# Nanobody mutations against a Shewanellaceae transcriptional antiterminator

The target was a transcriptional antiterminator from Shewanellaceae, possibly a single domain of it.

Target sequence: MMTPYQPISCSLYDQIELACIKGKTIKIELLDGSEITAVPKTTETHSDKNEYLVLTNAEQEVSIRLDLIAMLHFCL

Starting nanobody, numbered sequentially rather than by an antibody scheme: QVQLVESGGGLVQAGGSLRLSCAASGRSLSSYTMAWFRQAPGKEREFVAAVSRNGLVTYADSVKGRFTISRDNAKNTVFLQMNSLKPEDTAVYYCAASSSGLLPRRVDEVDYWGQGTQVTVSS

All structures and binding outcomes here were computed, and none was measured.

## N54H and G55L

In the binder's CDR2, N54 lay against target L30 and hydrogen-bonded to S34, while G55 only grazed target S63, I64 and L68. The pair N54H and G55L was predicted to be helpful and became the running best.

H54 hydrogen-bonded to target D32 and rested on S34, and L55 packed against target M2 and L68. Elsewhere, binder D72 reached target M1, and binder L103 gained a backbone hydrogen bond to target Q60. Leucine plausibly covered nonpolar surface that glycine had left open, though either mutation could have supplied the gain.

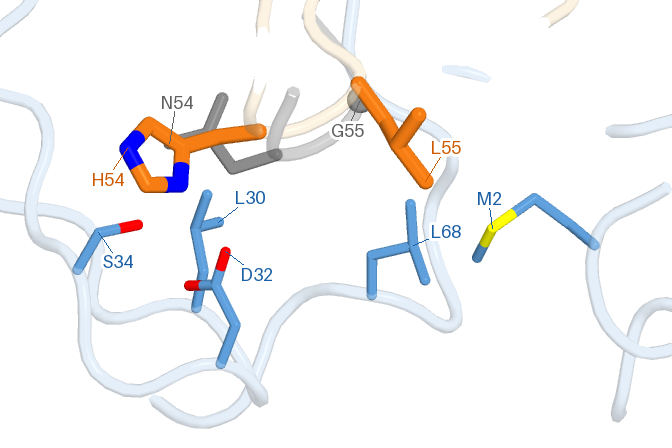
N54H and G55L, with old side chains in gray, new ones in orange, and target M2, L30, D32, S34 and L68 in blue. Here and below, any dashes link polar atoms that lie close in one sampled model; the description keeps to bonds found in a majority of the models.

## H54D and L56F

H54D replaced the binder's partner for target D32 and S34, and L56F changed a CDR2 leucine packed on target I36 and I64. The mutant was computed to be unfavorable.

No reliable pose emerged. Aspartate may have been repelled by target D32, and the phenyl ring may have fitted poorly.

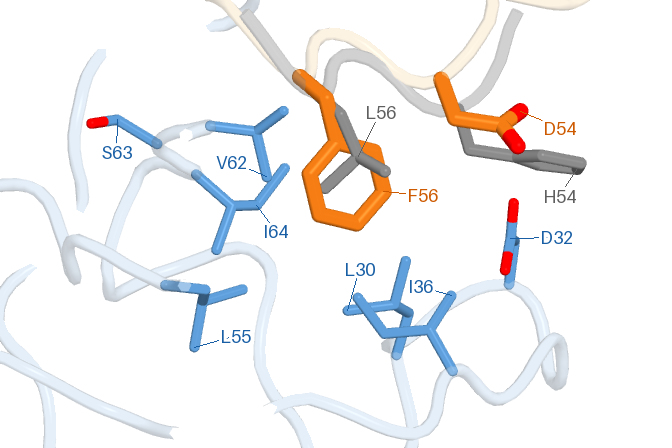
L56F and H54D near target L30, D32, I36, V62 and I64.

## L56R and T58P

Binder L56 sat on target I36 and I64, while T58 hydrogen-bonded to the backbone of target E61 and touched V62. Together, L56R and T58P were predicted to be very damaging.

The binder could not be placed with confidence. Arginine would bring charge into a hydrophobic patch, and proline has neither threonine's hydroxyl nor a backbone NH to donate.

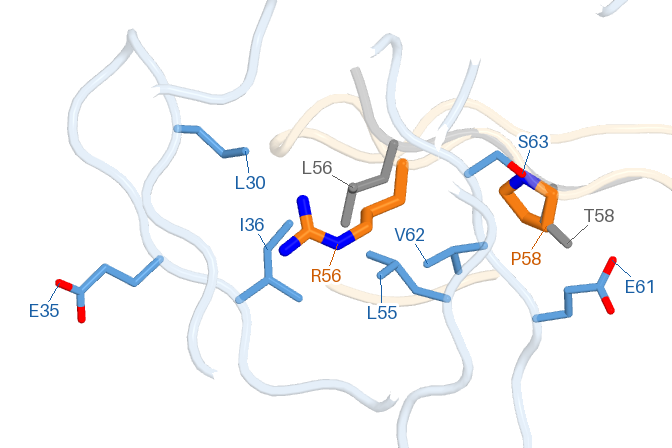
L56R and T58P laid onto the earlier pose, near target I36, E61, V62 and S63.

## V57N, L103F and R105N

Binder V57 packed on target Y52 and S63 and shared a main-chain hydrogen bond with S63. In CDR3, L103 bonded to target Q60 and packed on Q60 and V62, while R105 brushed Q60. With V57N, L103F and R105N, the modelled interface deteriorated sharply.

The pose was uncertain. Asparagine favors strand geometry less than valine does, which may have weakened the main-chain pairing.

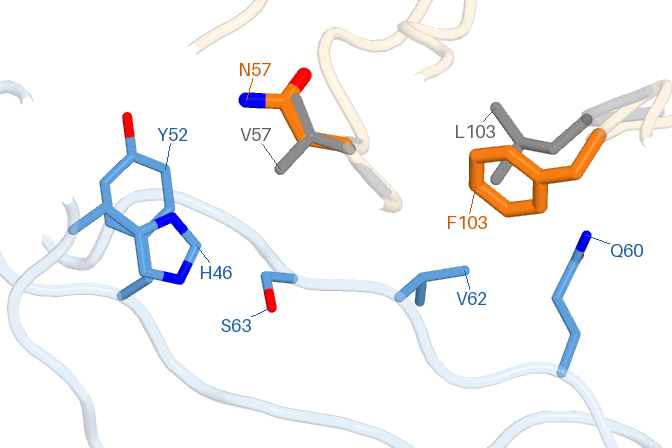
L103F and V57N laid onto the earlier pose, near target Y52, Q60, V62 and S63.

## L55S and R105H

L55S altered the binder's contact with target M2 and L68, and R105H changed a residue with only a glancing contact to target Q60. The combination was predicted to be very harmful.

No dependable pose was found. Losing leucine's nonpolar bulk seemed the likelier cause, since R105 touched so little.

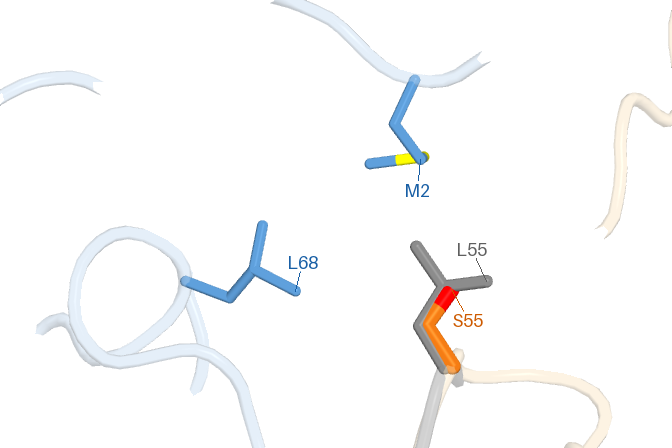
L55S laid onto the earlier pose, beside target M2 and L68.

## L56P and Y59L

Binder L56 packed on target I36 and I64, and Y59 just reached target H46. L56P with Y59L was computed to be strongly unfavorable.

The complex had no well-defined pose. Proline may have distorted the backbone immediately before the pairing between binder V57 and target S63.

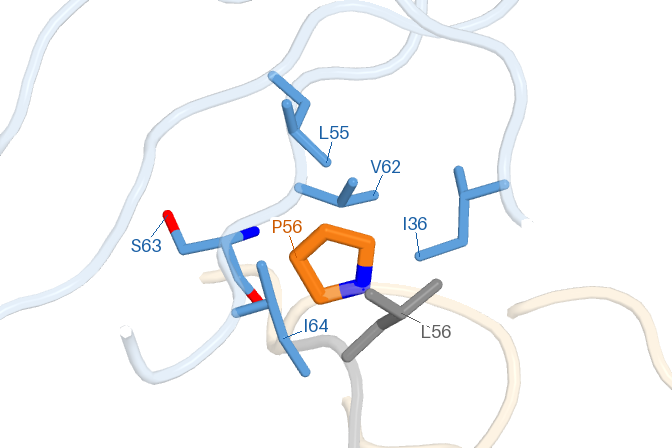
L56P laid onto the earlier pose, near target I36, V62, S63 and I64.

## V57Q, T58R and L103H

Binder V57, T58 and L103 lined the target strand from Q60 to S63, each supplying a hydrogen bond and packing. The modelled interface deteriorated greatly with V57Q, T58R and L103H.

No placement was convincing. Three larger, more polar side chains may have crowded the strand and spoiled the packing around target Y52 and V62.

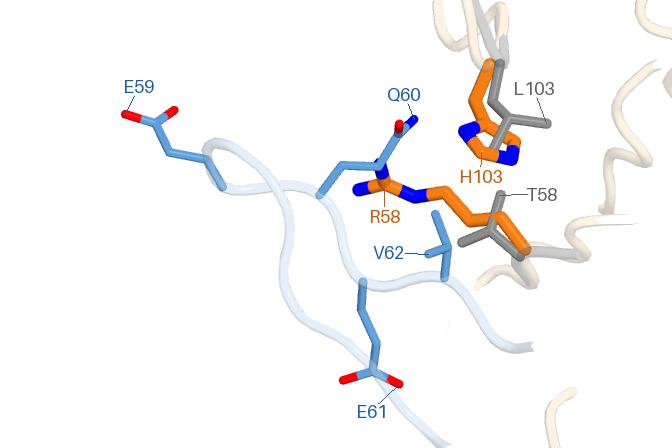
T58R and L103H laid onto the earlier pose, near target E59, Q60, E61 and V62.

## L56I, Y59D and R105L

This mutant combined L56I, at the contact with target I36 and I64, with Y59D and R105L, where the binder skimmed target H46 and Q60. It was predicted to be highly damaging.

Its pose was unresolved. Isoleucine branches closer to the backbone than leucine and may have fitted differently. The other two mutations also made the binder more negative against an acidic target.

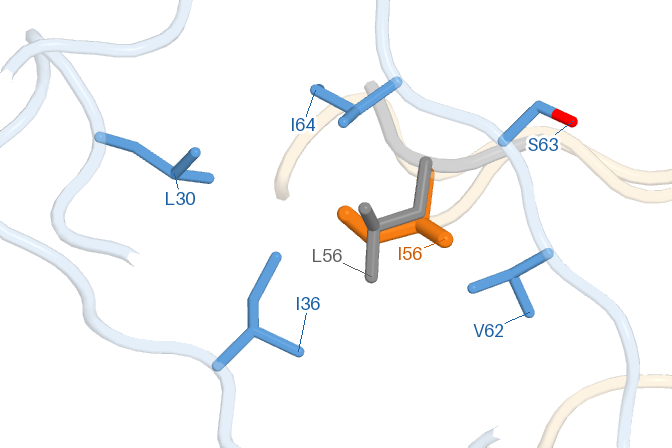
L56I laid onto the earlier pose, near target L30, I36, V62 and I64.

## R53K, S99L and V110I

Binder R53 in CDR2 and S99 and V110 in CDR3 had no persistent contact with the target. R53K, S99L and V110I were predicted to be advantageous, and all three entered the running best.

The new residues made no lasting contact either, and binder T58 lost its packing on target V62. The contacts did not explain the gain, though an indirect effect on loop shape was possible.

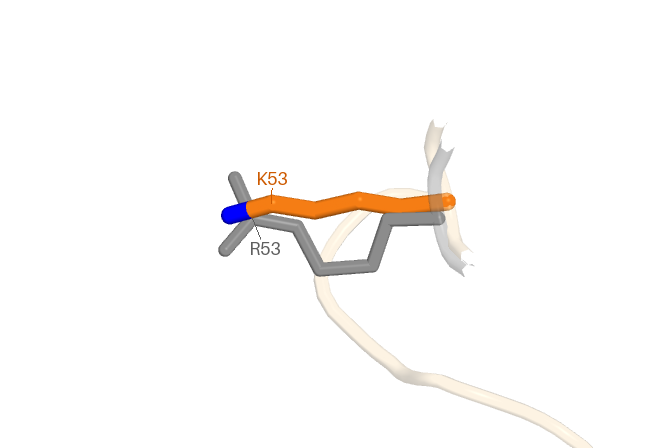
R53K, with no target residue close enough to be drawn.

## L55I, V57P and L103Y

In the running best, binder L55 packed on target L68, V57 paired with target S63 and touched Y52, and L103 engaged target Q60 and V62. L55I, V57P and L103Y together were computed to be very unfavorable.

No trustworthy pose remained. Proline was the main suspect, because it lacks the backbone NH that strand pairing commonly uses.

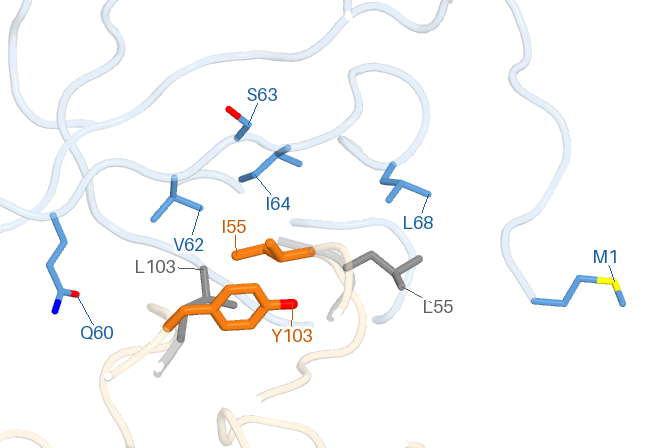
L103Y and L55I near target Q60, V62, I64 and L68.

## L55Y, V57T and L103Y

L55Y, V57T and L103Y changed the same binder positions, facing target L68, Y52 and S63, and Q60 and V62, respectively. The mutant was predicted to be harmful.

Y55 packed on target M2 and L68. T57 kept the main-chain bond to target S63 and added another hydrogen bond to its backbone, but lost the packing on Y52 and S63. Y103 bonded to target N57 and lay against N57, Q60 and V62, without the backbone bond to Q60.

Binder L56 and T58 gained packing on target V62, while binder K64 lost a salt bridge to target E44. The lost interactions may have outweighed the new ones.

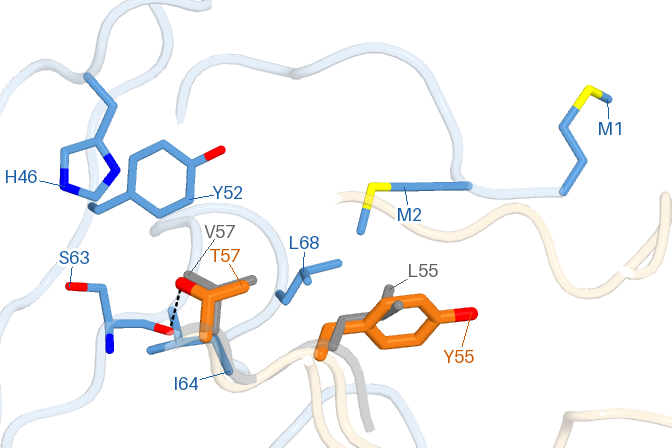
V57T and L55Y near target M2, Y52, S63 and L68.

## H54N and V57I

Binder H54 by now hydrogen-bonded to both target D32 and S34, and V57 packed on target Y52 and S63. The modelled interface deteriorated with the reversion H54N plus V57I.

N54 returned to target L30 and bonded to S34, but not D32. I57 retained the main-chain bond while losing valine's packing, and binder S70 picked up target M2. Either loss could account for the decline.

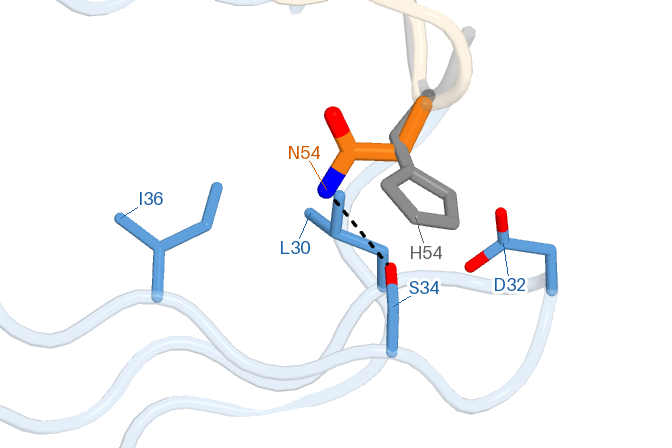
H54N near target L30, D32, S34 and I36.

## L55K and L103Q

The binder leucines changed by L55K and L103Q packed on target L68 and V62, respectively, and L103 also bonded to target Q60. This pair was predicted to be severely damaging.

The model gave no credible pose. Both mutations put polar groups against nonpolar partners, probably making those contacts costly to bury.

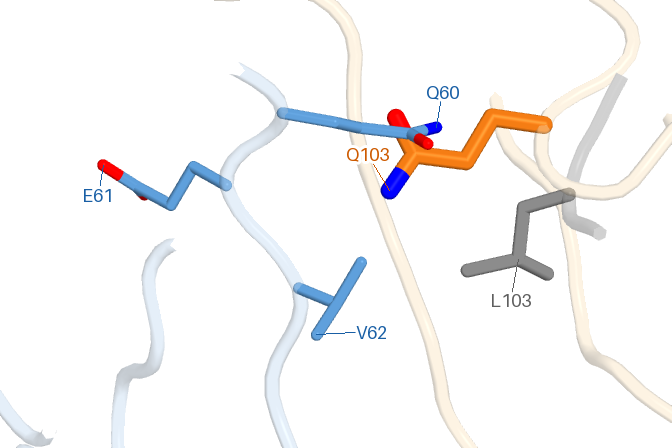
L103Q laid onto the earlier pose, beside target Q60, E61 and V62.

## L55G, T58Q and L103Y

Binder L55 covered target L68, T58 bonded to the backbone of target E61, and L103 met target Q60 and V62. L55G, T58Q and L103Y were computed to be strongly unfavorable.

The pose was indeterminate. The start had held a pose with G55, and an earlier mutant with Y103, so suspicion fell on the longer reach of Q58 or on the combination.

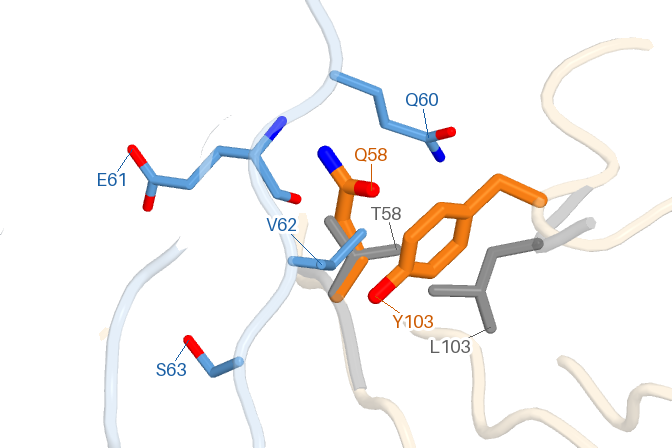
L103Y and T58Q laid onto the earlier pose, near target Q60, E61, V62 and S63.

## L56A and V57G

Binder L56 and V57 packed on target I36 and I64, and Y52 and S63, respectively. With L56A and V57G, the modelled interface deteriorated drastically.

No clear pose survived. Shortening both side chains presumably stripped away central packing, and glycine may have loosened the paired backbone.

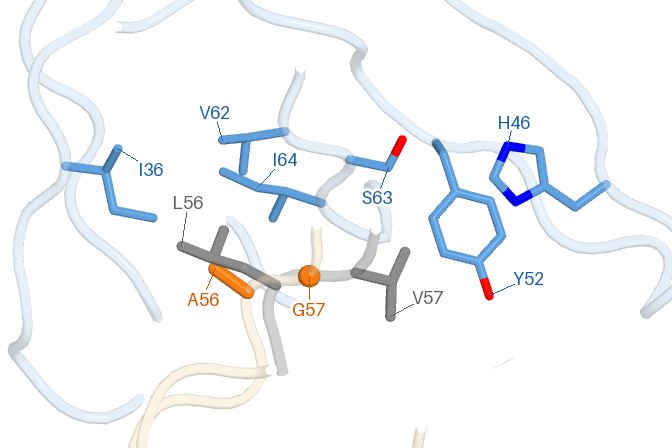
V57G and L56A near target I36, Y52, S63 and I64.

## L56Y and Y59S

L56Y changed the binder's contact with target I36 and I64, and Y59S changed a ring lightly touching target H46. The mutant was predicted to be harmful.

Y56 spread over target L30, I36, V62 and I64, but S59 made no stable contact, and binder H54 lost its bond to target S34. A ring could thus be accommodated at 56, though its wider coverage may not have made up for the losses.

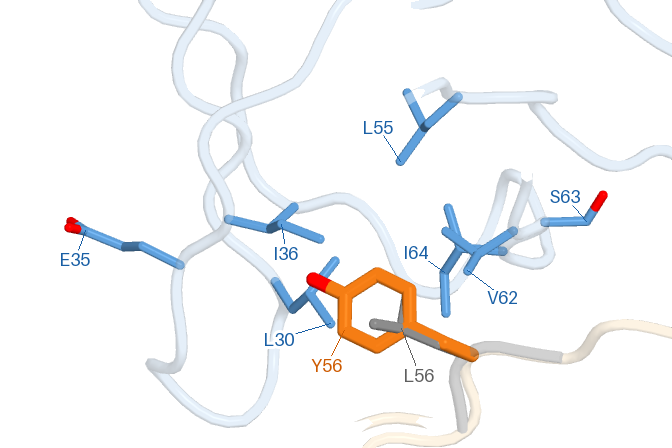
L56Y near target L30, I36, V62 and I64.

## T33N and L103V

Binder T33 in CDR1 had no regular target contact, while L103 made a backbone bond to target Q60 and packed on V62. T33N with L103V was predicted to be helpful and became the running best.

N33 likewise made no steady contact. V103 kept the bond and packed on both target Q60 and V62, although binder H54 lost its bond to target S34 and L56 lost target I36. Compact valine may have sat more snugly, but an indirect contribution from T33N could not be excluded.

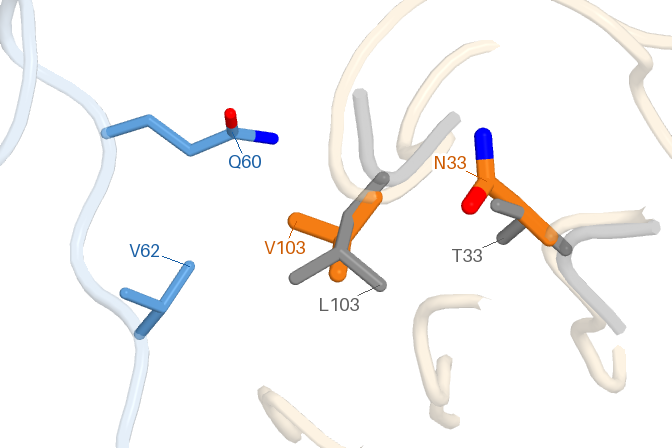
L103V and T33N, with target Q60 and V62.

## The final design

The overall best carried T33N, R53K, N54H, G55L, S99L, L103V and V110I. It was predicted to be much more favorable than the start, with moderate confidence in its interface.

Final sequence: QVQLVESGGGLVQAGGSLRLSCAASGRSLSSYNMAWFRQAPGKEREFVAAVSKHLLVTYADSVKGRFTISRDNAKNTVFLQMNSLKPEDTAVYYCAASLSGLVPRRVDEIDYWGQGTQVTVSS

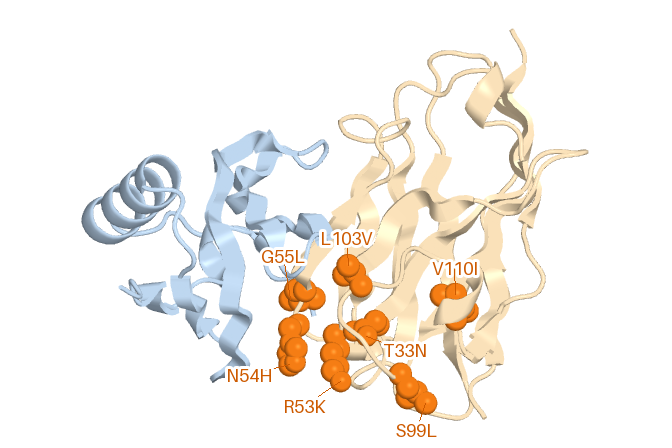
The final complex, with the target in pale blue, the binder in pale orange and side chains that differ from the start as orange spheres.

## What the predictions favor

The predictions favored a CDR2 running along the target strand from E61 to I64. Binder 57 paired with the backbone of target S63, and valine there also packed on target Y52. Leucines at binder 55 and 56 covered target L68, and V62 and I64, respectively. Hydrogen bonds flanked this nonpolar core, from histidine at binder 54 to target D32 and from threonine at binder 58 to the backbone of target E61.

In CDR3, a compact aliphatic residue at 103 suited target Q60 and V62, with binder L102 on target N57 and binder R105 on Q60. Binder Y59 rested on target H46. The framework added a salt bridge from K64 to target E44, and hydrogen bonds from R66 and T68 to target S47 and D48.

The predictions disfavored proline at binder 56 to 58, charged or very small residues at 55 to 57, acid facing target D32, and aromatic or polar replacements at 103. Extra bulk was not enough, even where it added contacts. Because every mutant combined mutations, these preferences at individual positions remain inferences.